Side-chain edits to an antibody Fv directed at Bacillus subtilis MtrB

The target is MtrB, the transcription attenuation protein of Bacillus subtilis. The site is a set of strands and adjoining loops where hydrophobic side chains lie among basic and acidic ones.

Target sequence: MNQKHSSDFVVIKAVEDGVNVIGLTRGTDTKFHHSEKLDKGEVIIAQFTEHTSAIKVRGEALIQTAYGEMKSEKK

Starting Fv: VH: QITLKESGPTLVKPTQTLTLTCTVSGFSLTDYGVHWIRQPPGKALEWLGVIDEEDDKGYNAAFMSRLTITKDNSKNQVVLTMNNMDPVDTATYYCAREGEGGLFPAYWGQGTLVTVSS VL: DIQMTQSPSSLSASVGDRVTITCKASQDVRQLVAWYQQKPGKAPKLLIYDATKRHTGVPDRFSGSGYGTDFTFTISSLQPEDIATYFCQQMRDFPSTFGQGTKLEIK

Here is the predicted structure of the unmutated complex.
Amino acid sequence: MNQKHSSDFVVIKAVEDGVNVIGLTRGTDTKFHHSEKLDKGEVIIAQFTEHTSAIKVRGEALIQTAYGEMKSEKK
Amino acid sequence: QITLKESGPTLVKPTQTLTLTCTVSGFSLTDYGVHWIRQPPGKALEWLGVIDEEDDKGYNAAFMSRLTITKDNSKNQVVLTMNNMDPVDTATYYCAREGEGGLFPAYWGQGTLVTVSS
Amino acid sequence: DIQMTQSPSSLSASVGDRVTITCKASQDVRQLVAWYQQKPGKAPKLLIYDATKRHTGVPDRFSGSGYGTDFTFTISSLQPEDIATYFCQQMRDFPSTFGQGTKLEIK
């Protein structure tokens, strides 16, 4: 089965001001692509693609994934 | 007190490899990213790259073929290696730690001038 | 890459004047802009981050505004110690990029 790479995602809700969300490619040569900054209560949908294989979250946020909800820590 | 200090050679010949060490204190490299930025004399700052708290690296594509950033958390050191130096690479090189509020370099080393000349 | 273009390239002002410097991004950078002060022979000093927020210890006379592509840095009452070059920086897209700088002199 050939899978479409753009269907995977997480939902990120900031629970404090100033949460950074960073999109990057991990692999042999890690590449940072873009960042977002969310204030308290803002929500984004962060999609994994063939160019964004990982998403970093800095600051306190609720993250909904296919495996359940997790909480990132304040930094 | 947060400090960063760049050290290494100040004169490099064309084609040689530059190695600069950023020694940090007052914070842990497992908690903050460190950026490398350079400034050619009289010119704008150029962002070279970052190594973050999880060892993920971001490089400026213009330098990516000859630039490597590594770190040793236990030694409080971040190392920049740049191959095939050219006179146009003459600049003051800075390392800087990110601030509490994001990705912007907030605490800078004093810088070290590297001259590339035959 | 996102280009950051500052205006003006240089300016002269008197102590007590209101000074305004602008920075234009070639693409939307949201609020992800910082402003730095650099004195001759010294490293840059972070003044403003996220377009409007003062870094710790930065005097109230320094402020910033803007969102998207157009950003303004203001010194409300110029002091003698503010002689420096000022730079903007975007951190929306990698590689991060800086403006060319604005050299500020006191008359």

All structures and outcomes here are computed predictions, and none has been measured. Numbering is sequential along each chain, not by an antibody scheme. Binder residues carry the prefix VH or VL, and unprefixed residues belong to the target. Each mutant is built on and compared with the running best, initially the starting Fv.

The VH D52Y + VH G102D mutant is predicted to compromise affinity for the target. In CDR-H2, VH D52 rests against target F32 and forms a salt bridge with K56. Tyrosine spreads across I22, F32, K56 and R58 but cannot pair charges. In CDR-H3, the new aspartate lies against K37, which glycine only grazed. The lost salt bridge may outweigh the added packing, although either edit could be responsible.

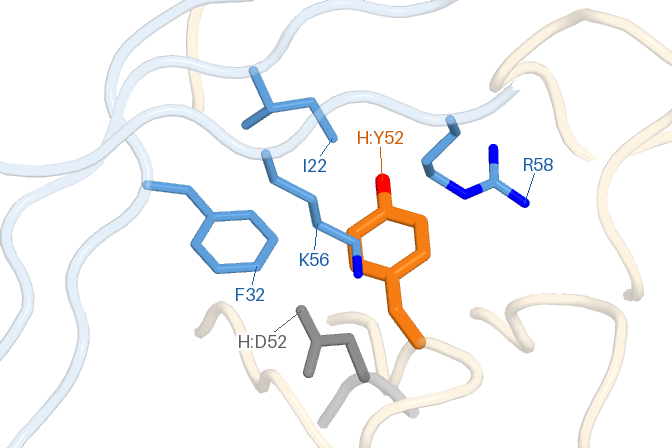
VH D52Y beside target I22, F32, K56 and R58, with the old side chain in gray, the new one in orange and target residues in blue. Dashes in these pictures mark polar contacts in a single prediction; some don't hold up in repeat predictions, and the text doesn't count them.

Owing to VL F94R, the modelled complex weakens greatly. The CDR-L3 phenylalanine lies against target F32, H33 and H34 and makes a main-chain hydrogen bond with H33. Arginine cannot be placed reliably, so its contacts are unknown. A flexible, charged side chain is probably a poor substitute for a ring on this aromatic patch.

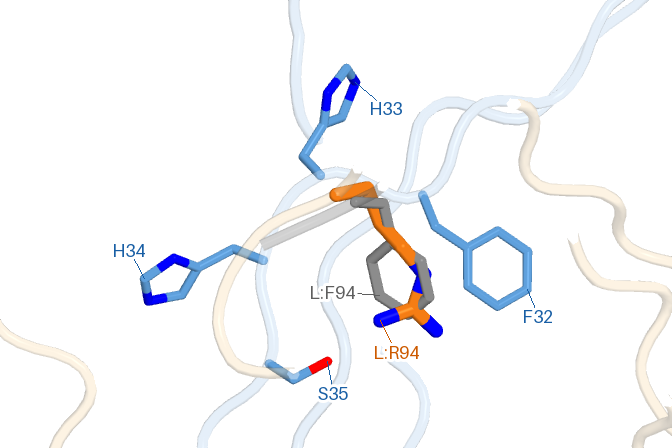
VL F94R with target F32, H33, H34 and S35.

For the VH D56L + VL F94S mutant, the prediction is poorer binding. In CDR-H2, VH D56 forms salt bridges with target R26 and K56 and also touches L24, T30 and F32, whereas leucine retains only L24. Serine at VL 94 keeps the main-chain bond to H33 but no longer reaches H34. VH E53 picks up a bridge to K56, apparently too little to offset the combined losses.

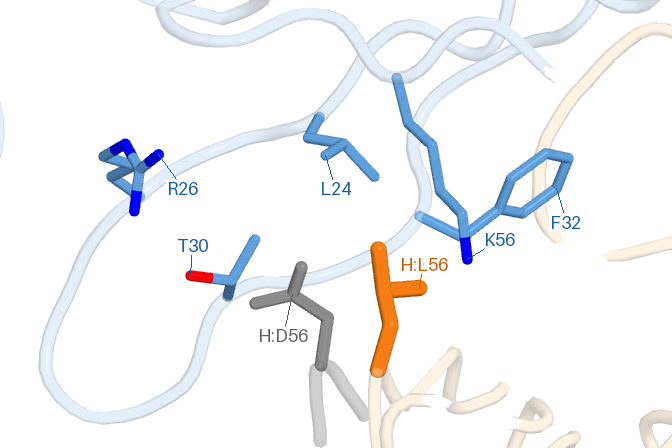
VH D56L among target L24, R26, T30, F32 and K56.

Put simply, VL D50Q + VL M91N is expected to make the binder hold the target less tightly. In CDR-L2, the salt bridge from VL D50 to target K37 gives way to a neutral hydrogen bond and packing, and VH G101 loses its backbone bond to the same lysine. Asparagine at VL 91, in CDR-L3, preserves the backbone bond to S35. A looser grip on K37 is a plausible cause, but the edits are not separated.

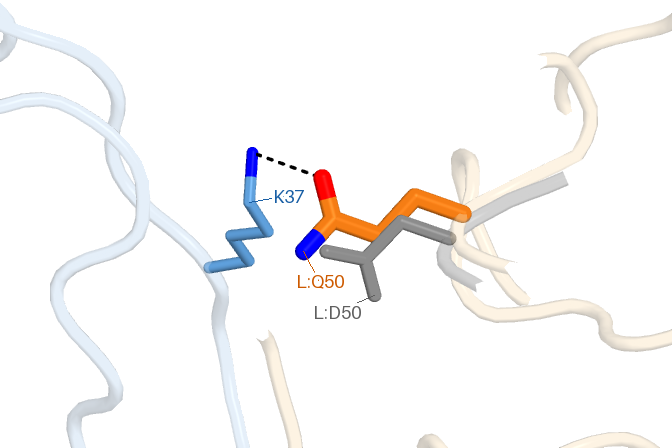
VL D50Q next to target K37.

The VH G58S + VL V33L mutant boosts predicted affinity and becomes the running best. Glycine at VH 58, in CDR-H2, scarcely meets target F32, while serine sits against it and hydrogen-bonds to its backbone. VL 33, in CDR-L1, has no persistent target contact as either valine or leucine. The contacts suggest that a small polar side chain usefully fills a gap, though an indirect contribution from the leucine cannot be excluded.

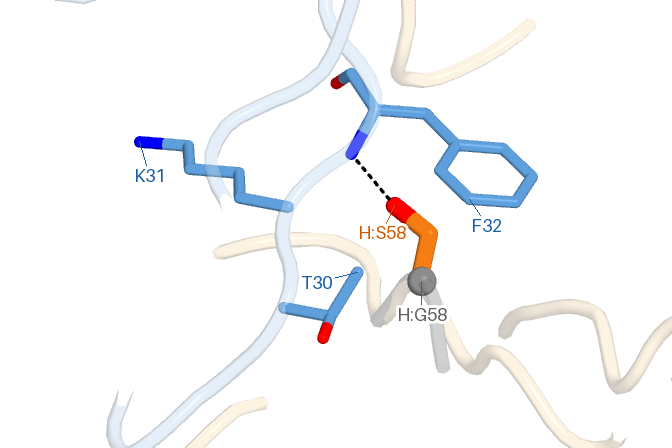
VH G58S with target T30, K31 and F32.

With VH G101K, the computed complex stays about as stable as before. This CDR-H3 lysine keeps the backbone hydrogen bond to target K37 and adds a salt bridge to E16, while VL D50 loses its packing against K37. Surface charge pairs often gain little over contact with water, which may apply here. The running best is unchanged.

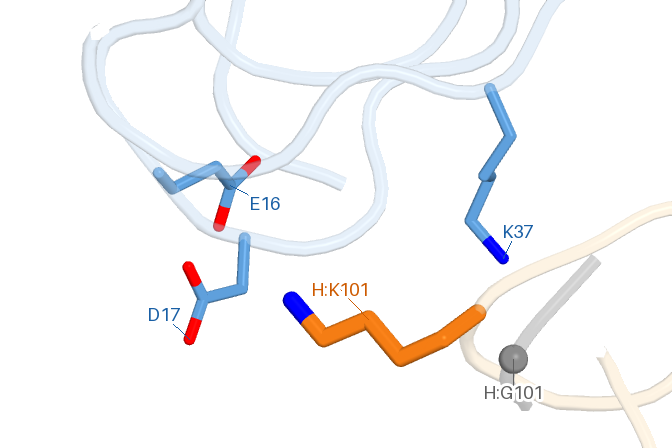
VH G101K near target E16, D17 and K37.

The VL Q31N mutant is predicted to bind the target less well. In the running best, this CDR-L1 glutamine hydrogen-bonds to the backbone of target K37. Asparagine offers the same amide on a side chain one carbon shorter and only brushes K37, so reach appears to matter.

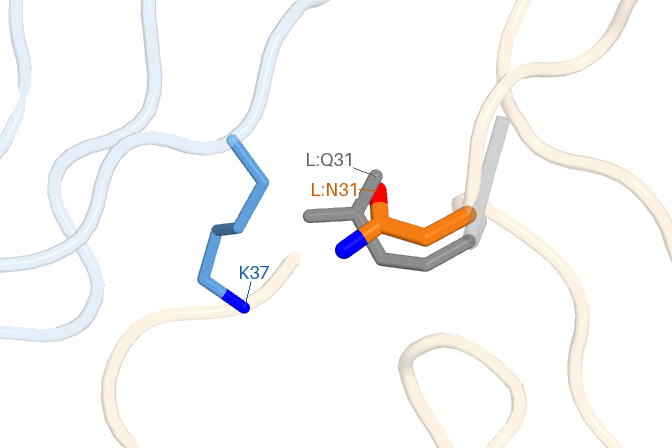
VL Q31N beside target K37.

In short, VL R92K leaves the modelled binder holding on much as before, and it is not retained. Lysine reproduces this CDR-L3 arginine's hydrogen bonds to the backbone of target S35 and its salt bridge with E36, although VL Q31 loses its bond to K37. Either basic side chain seems adequate here.

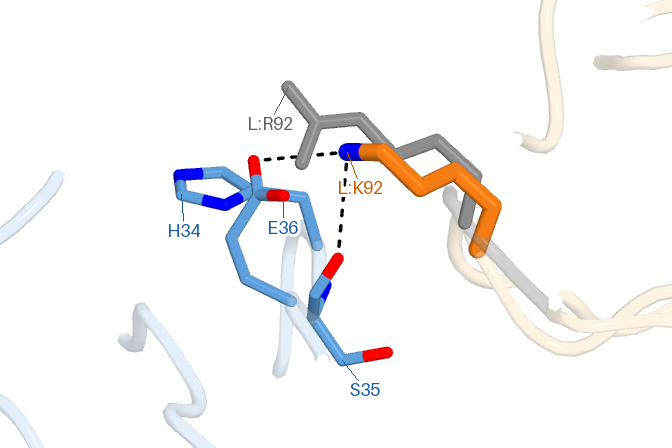
VL R92K along target H34, S35 and E36.

The VH G101K + VH G102T mutant slightly raises predicted affinity, and both edits are carried forward. The lysine again pairs with target E16 and keeps the backbone bond to K37. Threonine, like the glycine it replaces, only skims N20 and K37. Since the lysine alone makes little difference, the gain seems to need the threonine, by itself or in combination. The contacts do not show why.

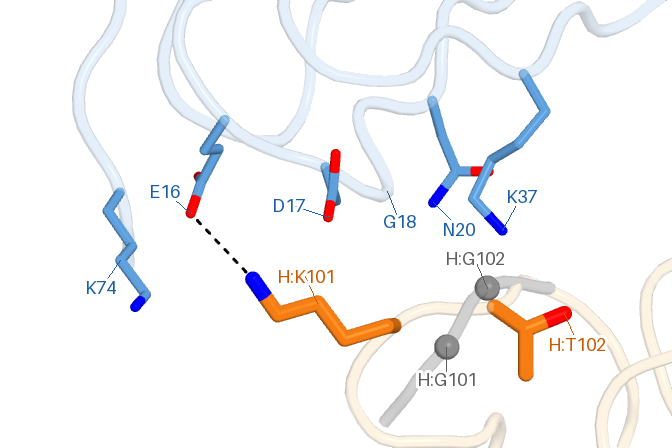
VH G101K + VH G102T with nearby target residues, including E16, N20 and K37.

After VL M91L + VL F94Y, the complex is expected to remain about as strong, and the running best stands. Leucine keeps the backbone hydrogen bond to target S35, which requires no particular side chain. Tyrosine covers F32, H33 and H34 as phenylalanine does and retains the main-chain bond to H33, consistent with the ring being the useful feature.

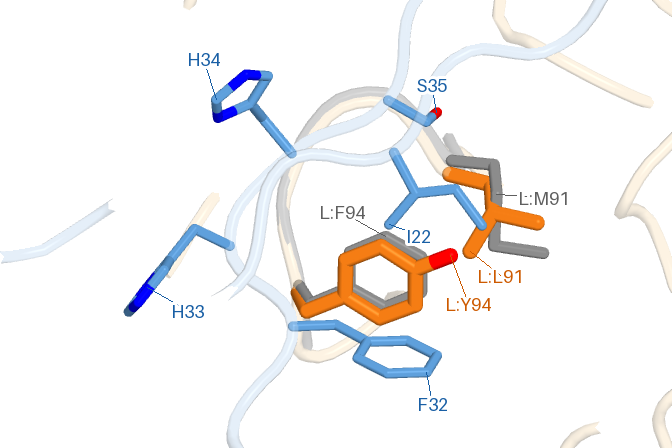
VL M91L + VL F94Y with target I22 and F32 through S35.

For VH E53D, computed binding is about the same, and the edit is set aside. The shorter CDR-H2 acid still pairs with target R58 and also bridges to K75. Nearby, however, VH E54 trades its bridge to R26 for one to K75, and VH S58 loses its hydrogen bond to F32. These gains and losses may roughly cancel.

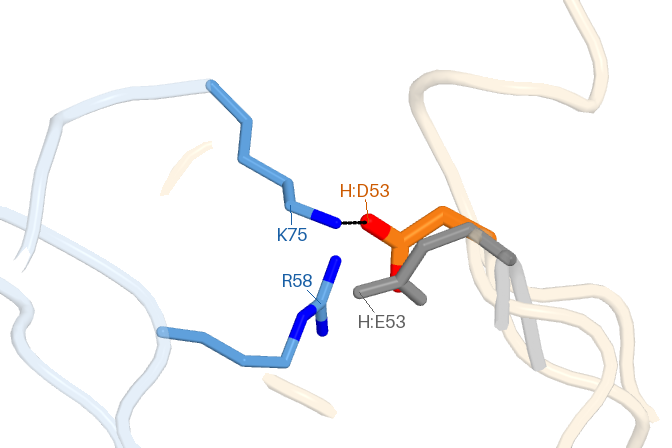
VH E53D with target R58 and K75.

Simply stated, VL D93T is predicted to make the binder hold the target slightly more tightly, and it joins the running best. Both aspartate and threonine make only glancing contact with target H33 and H34 from this CDR-L3 position. The edit removes a negative charge, but no change in contacts accounts for the gain.

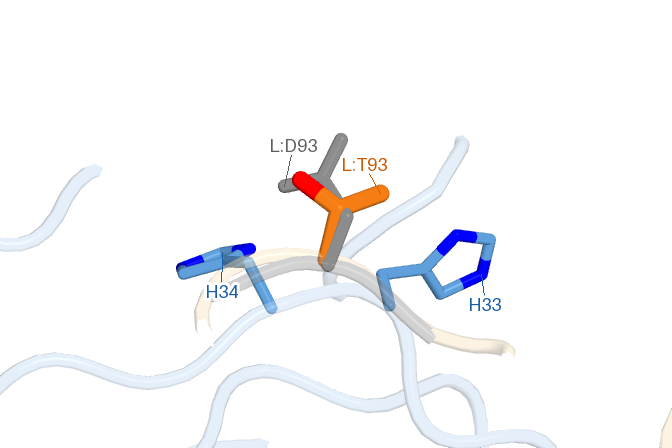
VL D93T near target H33 and H34.

The VL T93Y + VL F94Y mutant lowers predicted affinity. Tyrosine at VL 93 now presses against target H34, while tyrosine at VL 94 preserves the phenylalanine's contacts. Elsewhere, VH D52 leaves F32 and replaces VH E98 in a salt bridge with R58. The extra contact with H34 evidently does not ensure a better interface.

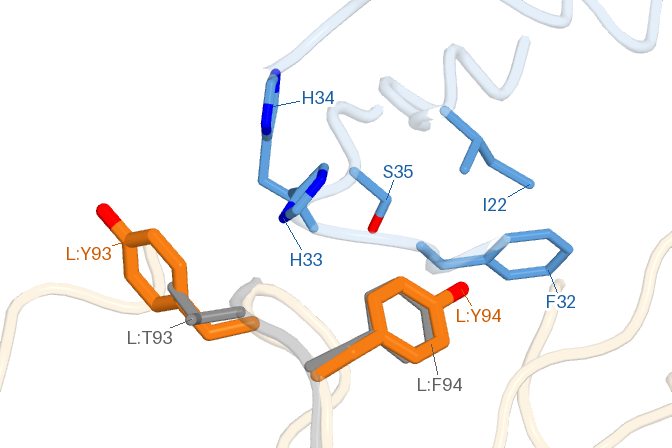
VL T93Y + VL F94Y with target I22 and F32 through S35.

With VL F94Y alone, the modelled complex holds about as before, and the edit is not kept. The ring still lies on target F32, H33 and H34, and the same shifts at VH D52 and VH E98 recur without a net penalty. This implicates tyrosine at VL 93 in the preceding loss, perhaps because its bulk is poorly accommodated, at least beside another tyrosine.

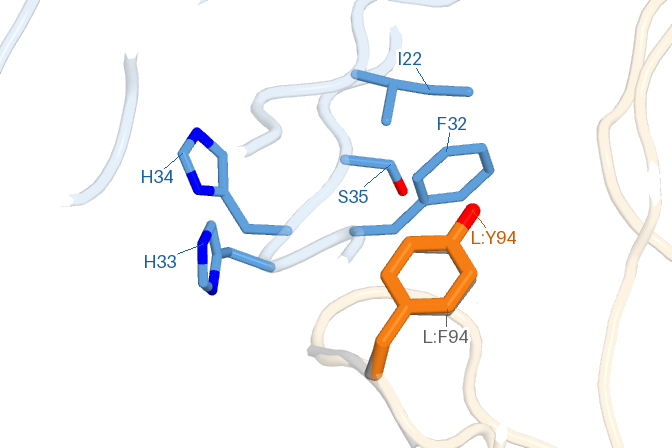
VL F94Y with target I22 and F32 through S35.

For the VH D56V + VL Q31Y mutant, the prediction is far weaker binding. Valine still touches target T30 and F32 but forfeits the salt bridges to R26 and K56. Tyrosine at VL 31 keeps a hydrogen bond to the K37 backbone and adds packing there. The missing acid is the likelier cause, as the mutant with leucine at VH 56 also fares worse, though neither replacement is tested alone.

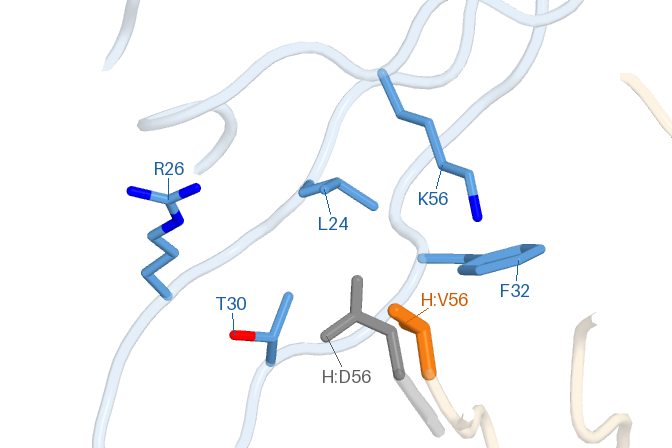
VH D56V among target L24, R26, T30, F32 and K56.

Put simply, VH L103T + VL F94M is expected to loosen the binder's hold greatly. In CDR-H3, VH L103 packs against target I22, a hydrophobic contact that the smaller, more polar threonine gives up. Methionine at VL 94 retains F32 and the main-chain bond to H33 but no longer covers either histidine. The bridge from VH K101 to E16 also disappears. Reduced packing at both edited positions may explain the size of the loss.

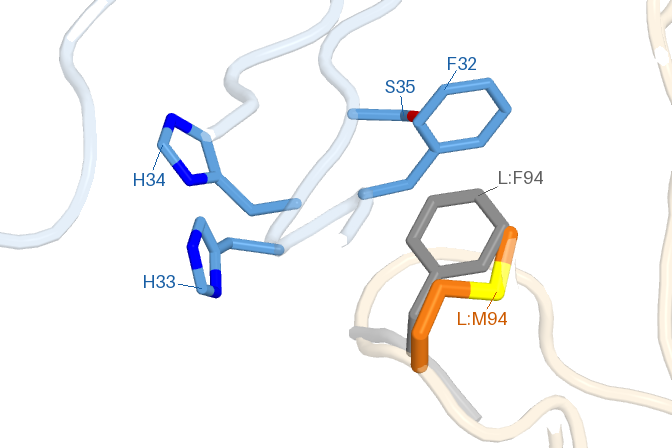
VL F94M with target F32, H33, H34 and S35.

The best design overall carries VH G58S + VH G101K + VH G102T + VL V33L + VL D93T. It is predicted to bind far better than the starting Fv, with moderate confidence in the modelled interface.

Final Fv: VH: QITLKESGPTLVKPTQTLTLTCTVSGFSLTDYGVHWIRQPPGKALEWLGVIDEEDDKSYNAAFMSRLTITKDNSKNQVVLTMNNMDPVDTATYYCAREGEKTLFPAYWGQGTLVTVSS VL: DIQMTQSPSSLSASVGDRVTITCKASQDVRQLLAWYQQKPGKAPKLLIYDATKRHTGVPDRFSGSGYGTDFTFTISSLQPEDIATYFCQQMRTFPSTFGQGTKLEIK

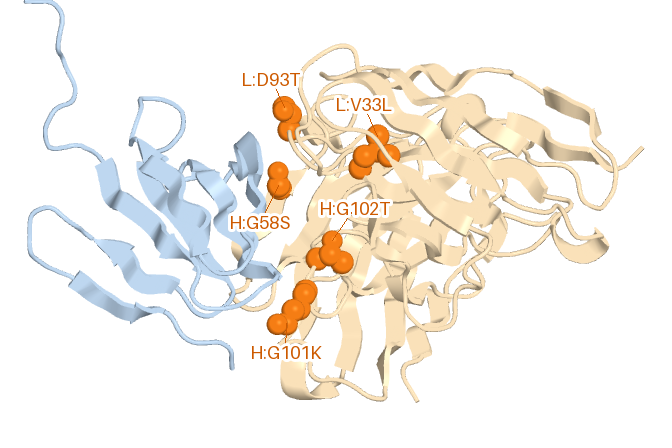
The final complex, with the target in pale blue, the binder in pale orange and side chains that differ from the start as orange spheres.

The predictions favor a binder that meets the target's basic R26, K56 and R58 with acids at VH 52, VH 53, VH 54, VH 56 and VH 98. They also favor phenylalanine or tyrosine at VL 94 over F32, H33 and H34, and a hydrophobic side chain at VH 103 against I22. Along S35, E36 and K37, the preferred arrangement combines backbone bonds from CDR-L3, arginine or lysine at VL 92, an acid at VL 50, and a side chain at VL 31 long enough to hydrogen-bond to the target backbone.

The predicted gains accompany small hydroxyl-bearing residues at positions that initially make little contact: serine at VH 58 and threonine at VH 102 and VL 93. Arginine at VL 94 and a shortened amide at VL 31 are disfavored on their own. On the less direct evidence of paired edits, the predictions also argue against neutralizing VH D52, VH D56 or VL D50, shrinking VH L103, removing the ring at VL 94, or adding a bulky one at VL 93.